# Mutations in a minibinder against a Rap1a immunity protein domain

The target was a Rap1a immunity protein domain-containing protein from Erythrobacteraceae.

Target sequence: MYRHILGGIAALTFATSAQAGPADVNAQAFYVDAVELVDKGMGALFDKRTKPRMAQLKAAGQLAREENEAGKAKGKPVYCVSEAERKKGLDAKSAVRILGALPESDRRKMTLAQAWRAALIREYPCR

Starting binder sequence: MSKEEVKKLLKEILKLAKEFWGEDAPVTKYYEELVKLGKAFKGDINGFFNPEPIDIDDMTEEELKETIEVSKELIKKLKEYAKIFKSLLA

Structure prediction before any mutation:
Amino acid sequence: MYRHILGGIAALTFATSAQAGPADVNAQAFYVDAVELVDKGMGALFDKRTKPRMAQLKAAGQLAREENEAGKAKGKPVYCVSEAERKKGLDAKSAVRILGALPESDRRKMTLAQAWRAALIREYPCR
Amino acid sequence: MSKEEVKKLLKEILKLAKEFWGEDAPVTKYYEELVKLGKAFKGDINGFFNPEPIDIDDMTEEELKETIEVSKELIKKLKEYAKIFKSLLA
Repeated sequence: MYRHILGGIAALTFATSAQAGPADVNAQAFYVDAVELVDKGMGALFDKRTKPRMAQLKAAGQLAREENEAGKAKGKPVYCVSEAERKKGLDAKSAVRILGALPESDRRKMTLAQAWRAALIREYPCR
Repeated sequence: MSKEEVKKLLKEILKLAKEFWGEDAPVTKYYEELVKLGKAFKGDINGFFNPEPIDIDDMTEEELKETIEVSKELIKKLKEYAKIFKSLLA
């Protein structure tokens, strides 16, 4: 604990504050683009917004997964995905749908990382 | 050689479109029809709903080469992005 607290101060500054990282974009701005891109179908694959928006979503997913794995190790997962849901996975439509189930006012206040986490909690509650 | 390659690549694109958008999506239906009719898009498709498809049998070697290049890039992007979505719940 004490070694982690000392290293934790350095780790917290590295992990959270230095990272205006891909998942720190505004969630509502991401959502608006994501809806438009899903509606474009195959054209989305050549749209200049797609590559950065996919990188942002990947980063948000990694952060949520890392938190959930740490939580599971302590018996306190943040969200709970069944084996069937894991094997089915998400696609572009379902990812936009679960993010869209959050109130717009929440997405406006959140980073994508925060909103994706909230969307997973809402869609995959631990019960 | 080249015509058969285009037909093969379109079938792969159709398979990936079914996985990415589902069987009922307009883009999936579009590629299903292309495969059925032996047609392809000419050169770069950038998402316009109004590309004029051409019979693969009528394509020149240069047109086939261009279509192969674009189709391979499309498949690469579909595979890359589908991986990201499948990783979100991993």

All structures and effects on binding were computed, and none was tested by experiment.

1. The first design put aspartate in place of Glu19 and threonine in place of Ile45 in the starting binder, its parent. The pair was predicted to be harmless. In helix 1, Asp19 only grazed target Leu90 and Asp91, while the polar loop residue Thr45 lost a faint contact with target Phe46. As with every tie, the parent was retained.

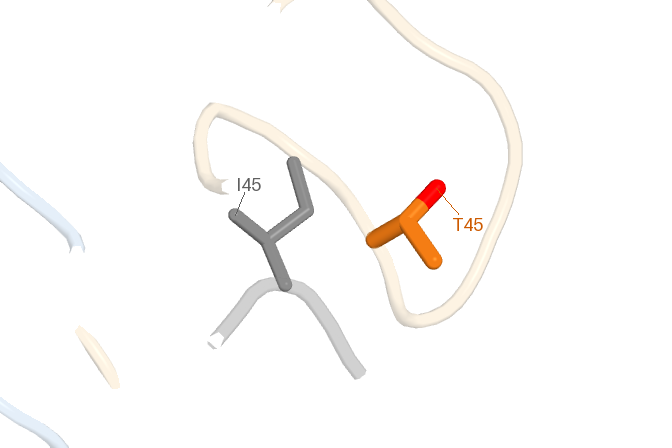
Threonine in place of Ile45, with the old side chain gray and the new one orange; target residues, blue elsewhere, are too distant to appear. Here and below, any dashes link polar atoms that lie close in one sampled model; some don't hold up in repeat predictions, and the text doesn't count them.

2. Isoleucine in place of Asn46 left predicted binding essentially unchanged. Neither side chain at this binder loop position held a lasting contact with the target, so the added hydrophobic surface apparently went unused.

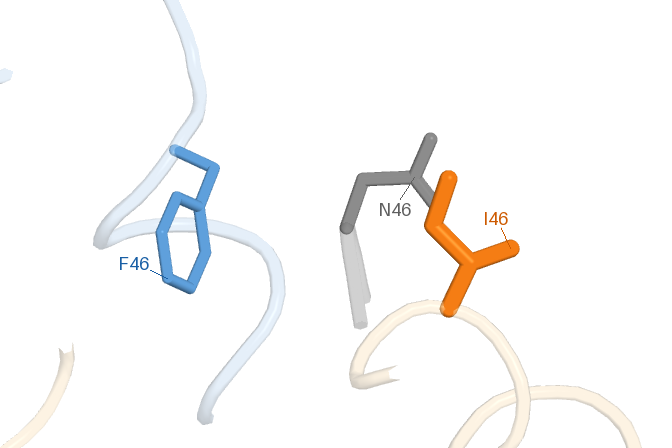
Isoleucine in place of Asn46, with target Phe46.

3. A design with tryptophan in place of Ile13 and isoleucine in place of Leu74 tied with the parent. The large ring in helix 1 settled against target Met42, whereas position 74 in helix 3 lost target Met42 and Leu45, keeping only Phe46. Gain and loss may have cancelled, or neither may have mattered much.

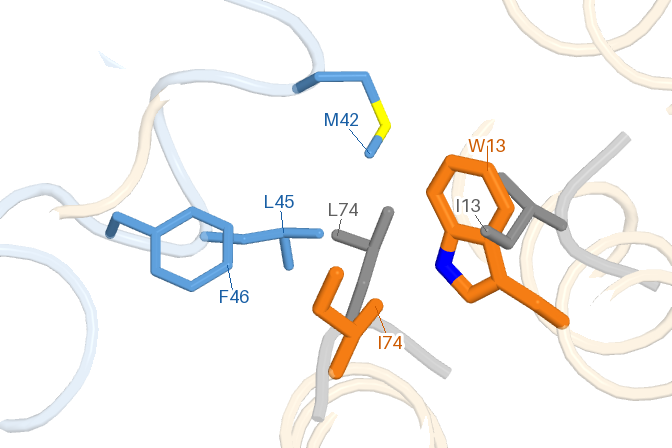
Isoleucine in place of Leu74 and tryptophan in place of Ile13, with target Met42, Leu45 and Phe46.

4. Leucine in place of Ile45 was predicted to be harmless. With its branch farther from the backbone, this loop residue rested against target Phe46, which isoleucine had only brushed. The closer fit brought no evident advantage, and the parent stayed.

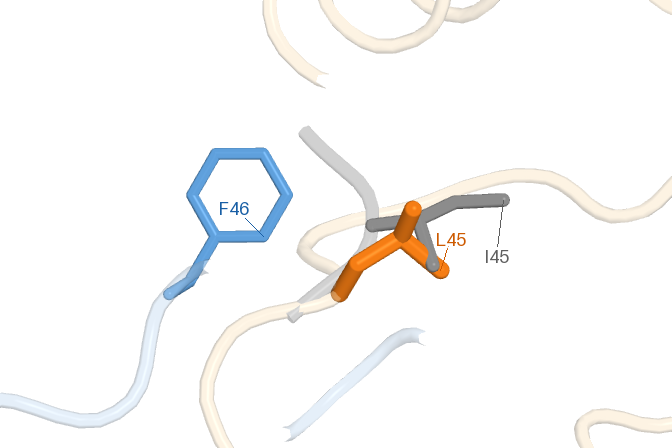
Leucine in place of Ile45, with target Phe46.

5. With proline in place of Gly47, the modelled interaction was about as strong as before. The ring gave this loop position a contact with target Met42, but several others disappeared, including that of binder Phe20 with target Ala92. The mutation seemed to trade one set of contacts for another.

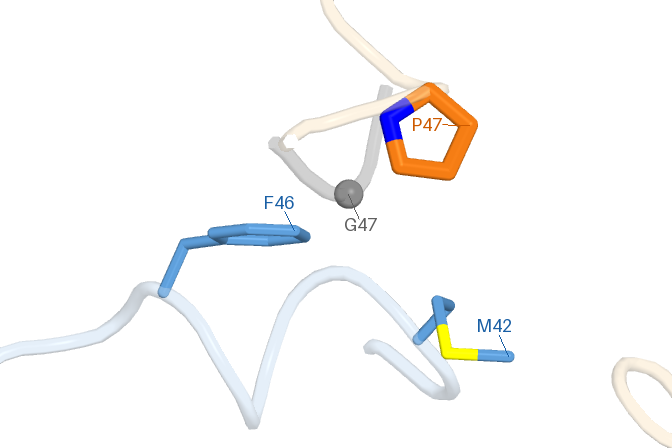
Proline in place of Gly47, with target Met42 and Phe46 and the parent superimposed on the new pose.

6. Isoleucine in place of Leu78 performed like the parent in silico. This helix 3 residue kept its contact with target Leu45 and also reached Met42, suggesting that either branched hydrocarbon suited the site. Leucine was retained.

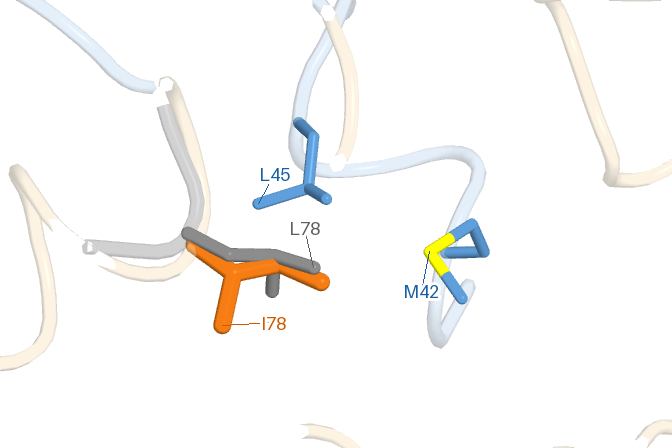
Isoleucine in place of Leu78, with target Met42 and Leu45.

7. The design with alanine in place of Leu74 and glutamine in place of Ala90 outperformed the parent in silico. Ala74 gave up target Met42 and Leu45 but kept Phe46, and binder Phe49 now met target Met42, perhaps because the smaller residue left room. At the binder's C terminus, the longer Gln90 lay against target Arg86, which alanine had scarcely reached. This comparison could not apportion the credit, and both mutations entered the new parent.

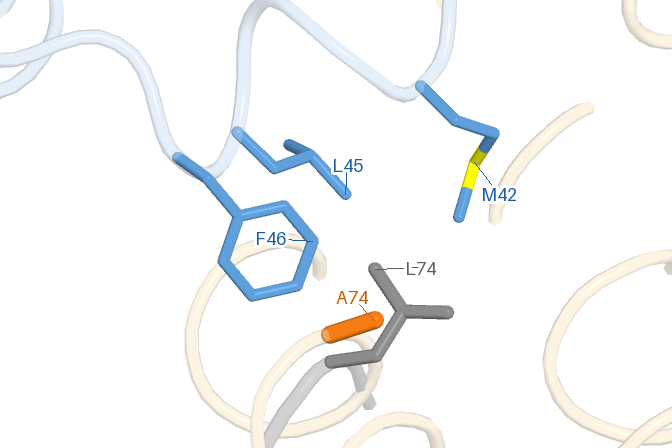
Alanine in place of Leu74, with target Met42, Leu45 and Phe46.

8. Tryptophan in place of Ile84, together with valine in place of Leu89, was predicted to be harmful. In helix 3, Trp84 kept target Met54 but lost Lys58, and nearby binder Tyr81 parted from target Met54. The shorter Val89, just beyond the helix, no longer reached target Val81. Either an awkward ring or a poorly filled hydrophobic site could have been responsible, and both mutations were discarded.

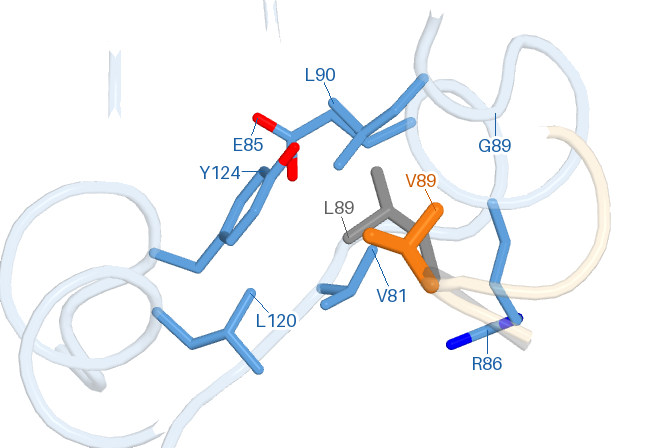
Valine in place of Leu89, with target residues including Val81, Gly89, Leu90 and Tyr124.

9. With arginine in place of Leu78, the modelled interaction got weaker. Arginine still touched target Leu45, but binder Trp21 lost that residue, and binder Phe49 lost target Met42 and Phe46. A long, charged side chain was probably a poor substitute for leucine on this nonpolar surface, and the parent stood.

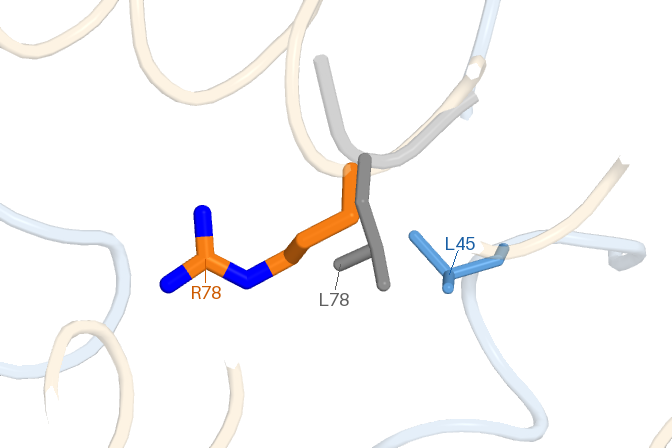
Arginine in place of Leu78, with target Leu45.

10. Tryptophan in place of Gly47 and glutamine in place of Leu88 were jointly predicted to be harmless. Trp47 reached target Met42, while binder Phe49 lost target Met42 and Phe46. At the end of helix 3, Gln88 gave up target Leu57 but formed a hydrogen bond to Trp116, possibly offsetting the lost hydrophobic contact. Neither mutation was kept.

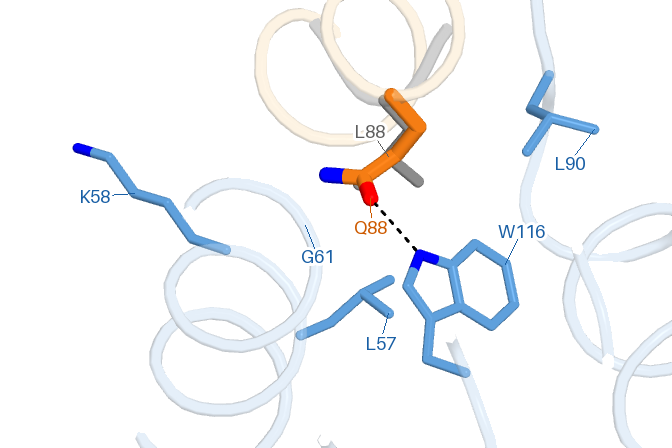
Glutamine in place of Leu88, with target residues including Leu57, Leu90 and Trp116.

11. Methionine in place of Leu88 was level with the parent by the score. The flexible side chain retained target Leu57 and Trp116 but lost Leu90. This position appeared to tolerate a different nonpolar shape of similar size.

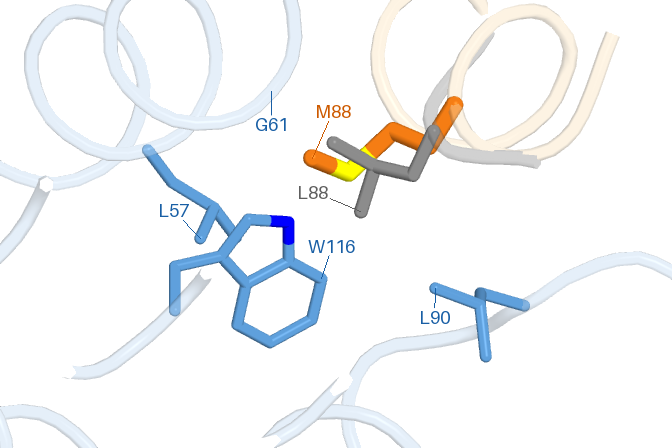
Methionine in place of Leu88, with target Leu57, Gly61, Leu90 and Trp116.

12. The design with alanine in place of Leu78 was predicted to bind worse and was dropped. Alanine still touched target Leu45, and binder Phe48 gained target Lys40, so the contacts alone did not explain the loss. Taken with the isoleucine and arginine designs, the result suggested that position 78 needed both bulk and nonpolar character.

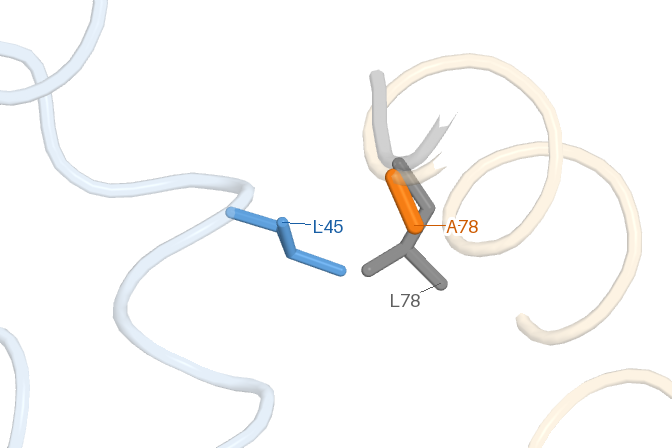
Alanine in place of Leu78, with target Leu45.

13. Tryptophan in place of Gly22, combined with valine in place of Ala74, made no appreciable difference in silico. From the loop after helix 1, Trp22 reached target Val38 and Lys93, and Val74 added target Met42. Against these gains, binder Phe20 lost target Ala92 and binder Phe49 lost target Phe46. The extra bulk was not carried forward.

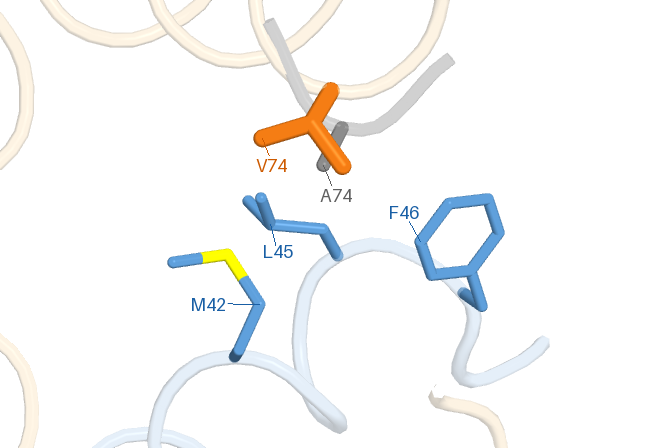
Valine in place of Ala74, with target Met42, Leu45 and Phe46.

14. Leucine in place of Val70 was predicted to be harmless. Although longer, the new helix 3 side chain still only skimmed target Phe46, and binder Phe49 lost its contact with that ring. The parent remained in place.

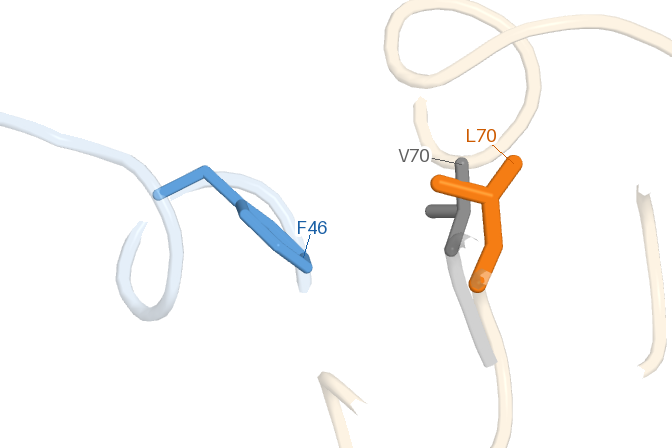
Leucine in place of Val70, with target Phe46.

15. Methionine in place of Phe85 was superior by the score and gave the next parent. This helix 3 residue kept target Met54, Leu57, Leu90, Asp91 and Ala92, losing only Ala95. Binder Phe20 gained target Met54, although binder Phe49 lost target Met42 and Phe46. A flexible chain may have fitted this largely hydrophobic site more comfortably than a rigid ring, and the Phe49 contacts appeared dispensable.

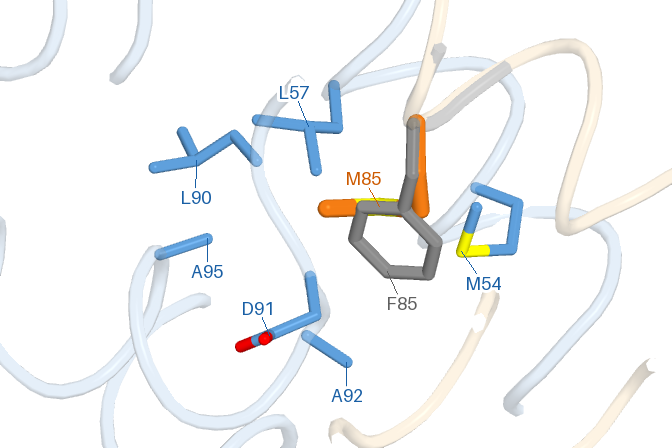
Methionine in place of Phe85, with target Met54, Leu57, Leu90, Asp91, Ala92 and Ala95.

16. Proline in place of Ile45 matched the new parent in silico. Isoleucine by now rested on target Phe46, and proline preserved that contact while adding Met42. The binder loop seemed to accept the more constrained residue without profiting from it.

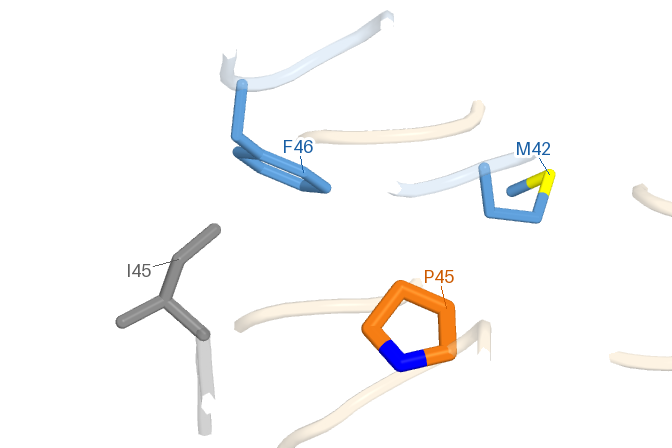
Proline in place of Ile45, with target Met42 and Phe46 and the parent superimposed on the new pose.

17. Alanine in place of Gln90, a return to the starting residue, was predicted to be harmless. It removed a hydrogen bond to the backbone of target Arg86 and left only glancing contacts with Arg65 and Arg86. This pointed to Ala74 as the likelier source of the gain in design 7, although that mutation was never tested alone. Gln90 stayed in the parent.

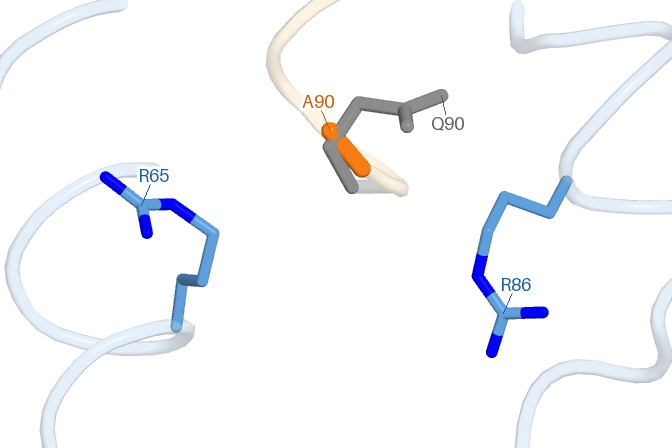
Alanine in place of Gln90, with target Arg65 and Arg86.

18. With leucine in place of Ile45 and methionine in place of Leu89, predicted binding held steady. Leu45 added target Met42 and a hydrogen bond between its backbone and that of target Gly43. Met89 preserved the contacts with target Val81, Gly89, Leu90 and Tyr124, showing the reach that valine had lacked. Added contacts again brought no clear benefit, and neither mutation was kept.

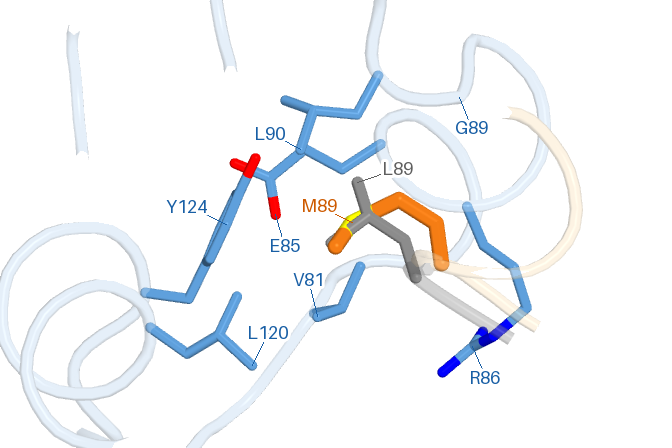
Methionine in place of Leu89, with target residues including Val81, Gly89, Leu90 and Tyr124.

19. With threonine in place of Asn46, the modelled interaction got stronger, and the mutation was kept. Asparagine had made no persistent contact, whereas threonine nestled against target Met42 and Phe46. Hydrophobicity alone was an unlikely explanation, because isoleucine had not helped in design 2. Threonine's smaller size or hydroxyl group may have suited the loop, or the intervening mutations may have altered its surroundings.

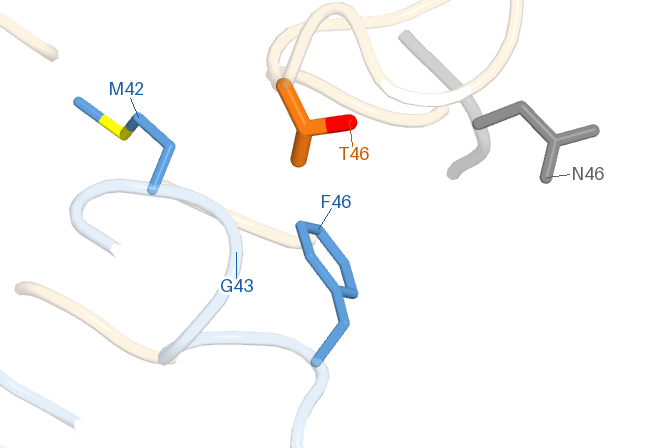
Threonine in place of Asn46, with target Met42, Gly43 and Phe46 and the parent superimposed on the new pose.

Design 19 was the best overall and was predicted to bind far better than the starting binder, with a confidently modelled interface. It carried Thr46, Ala74, Met85 and Gln90.

Final binder sequence: MSKEEVKKLLKEILKLAKEFWGEDAPVTKYYEELVKLGKAFKGDITGFFNPEPIDIDDMTEEELKETIEVSKEAIKKLKEYAKIMKSLLQ

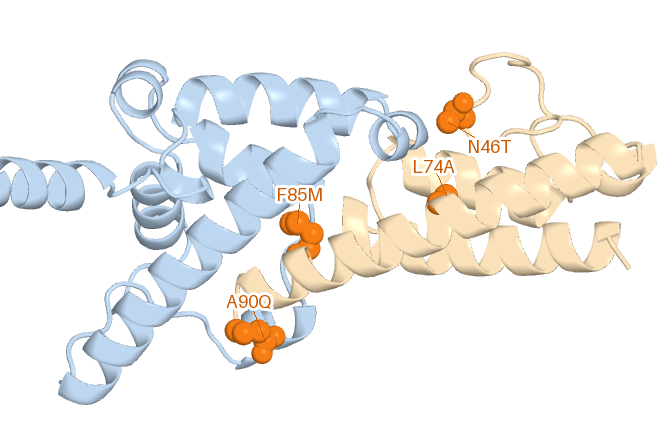
The final complex, with the target pale blue, the binder pale orange and the side chains that differ from the start as orange spheres.

The predictions favored a binder that covered two largely hydrophobic regions of the target. The first, formed by target Met42, Leu45 and Phe46, was met by binder residues including Trp21, Val27, Tyr31, Ile45, Thr46, Lys77 and Leu78. Here the models preferred leucine or isoleucine at binder position 78, threonine at 46 and probably a small residue at 74.

The second region, around target Met54, Leu57, Leu90, Ala92, Trp116 and Tyr124, was met by binder Phe20, Tyr81, Ile84, Met85, Leu88 and Leu89. The predictions favored methionine over phenylalanine at binder position 85 and accepted leucine or methionine at 88 and 89. Backbone hydrogen bonds from binder Phe20 and Trp21 to target Ala92 and Lys93 supplemented this packing.

The models disfavored arginine or alanine at binder position 78, as well as the combination of Trp84 and Val89. Designs that added tryptophan at position 13, 22 or 47 gained nothing, so the fit of a side chain appeared to matter more than its size or the number of residues it touched.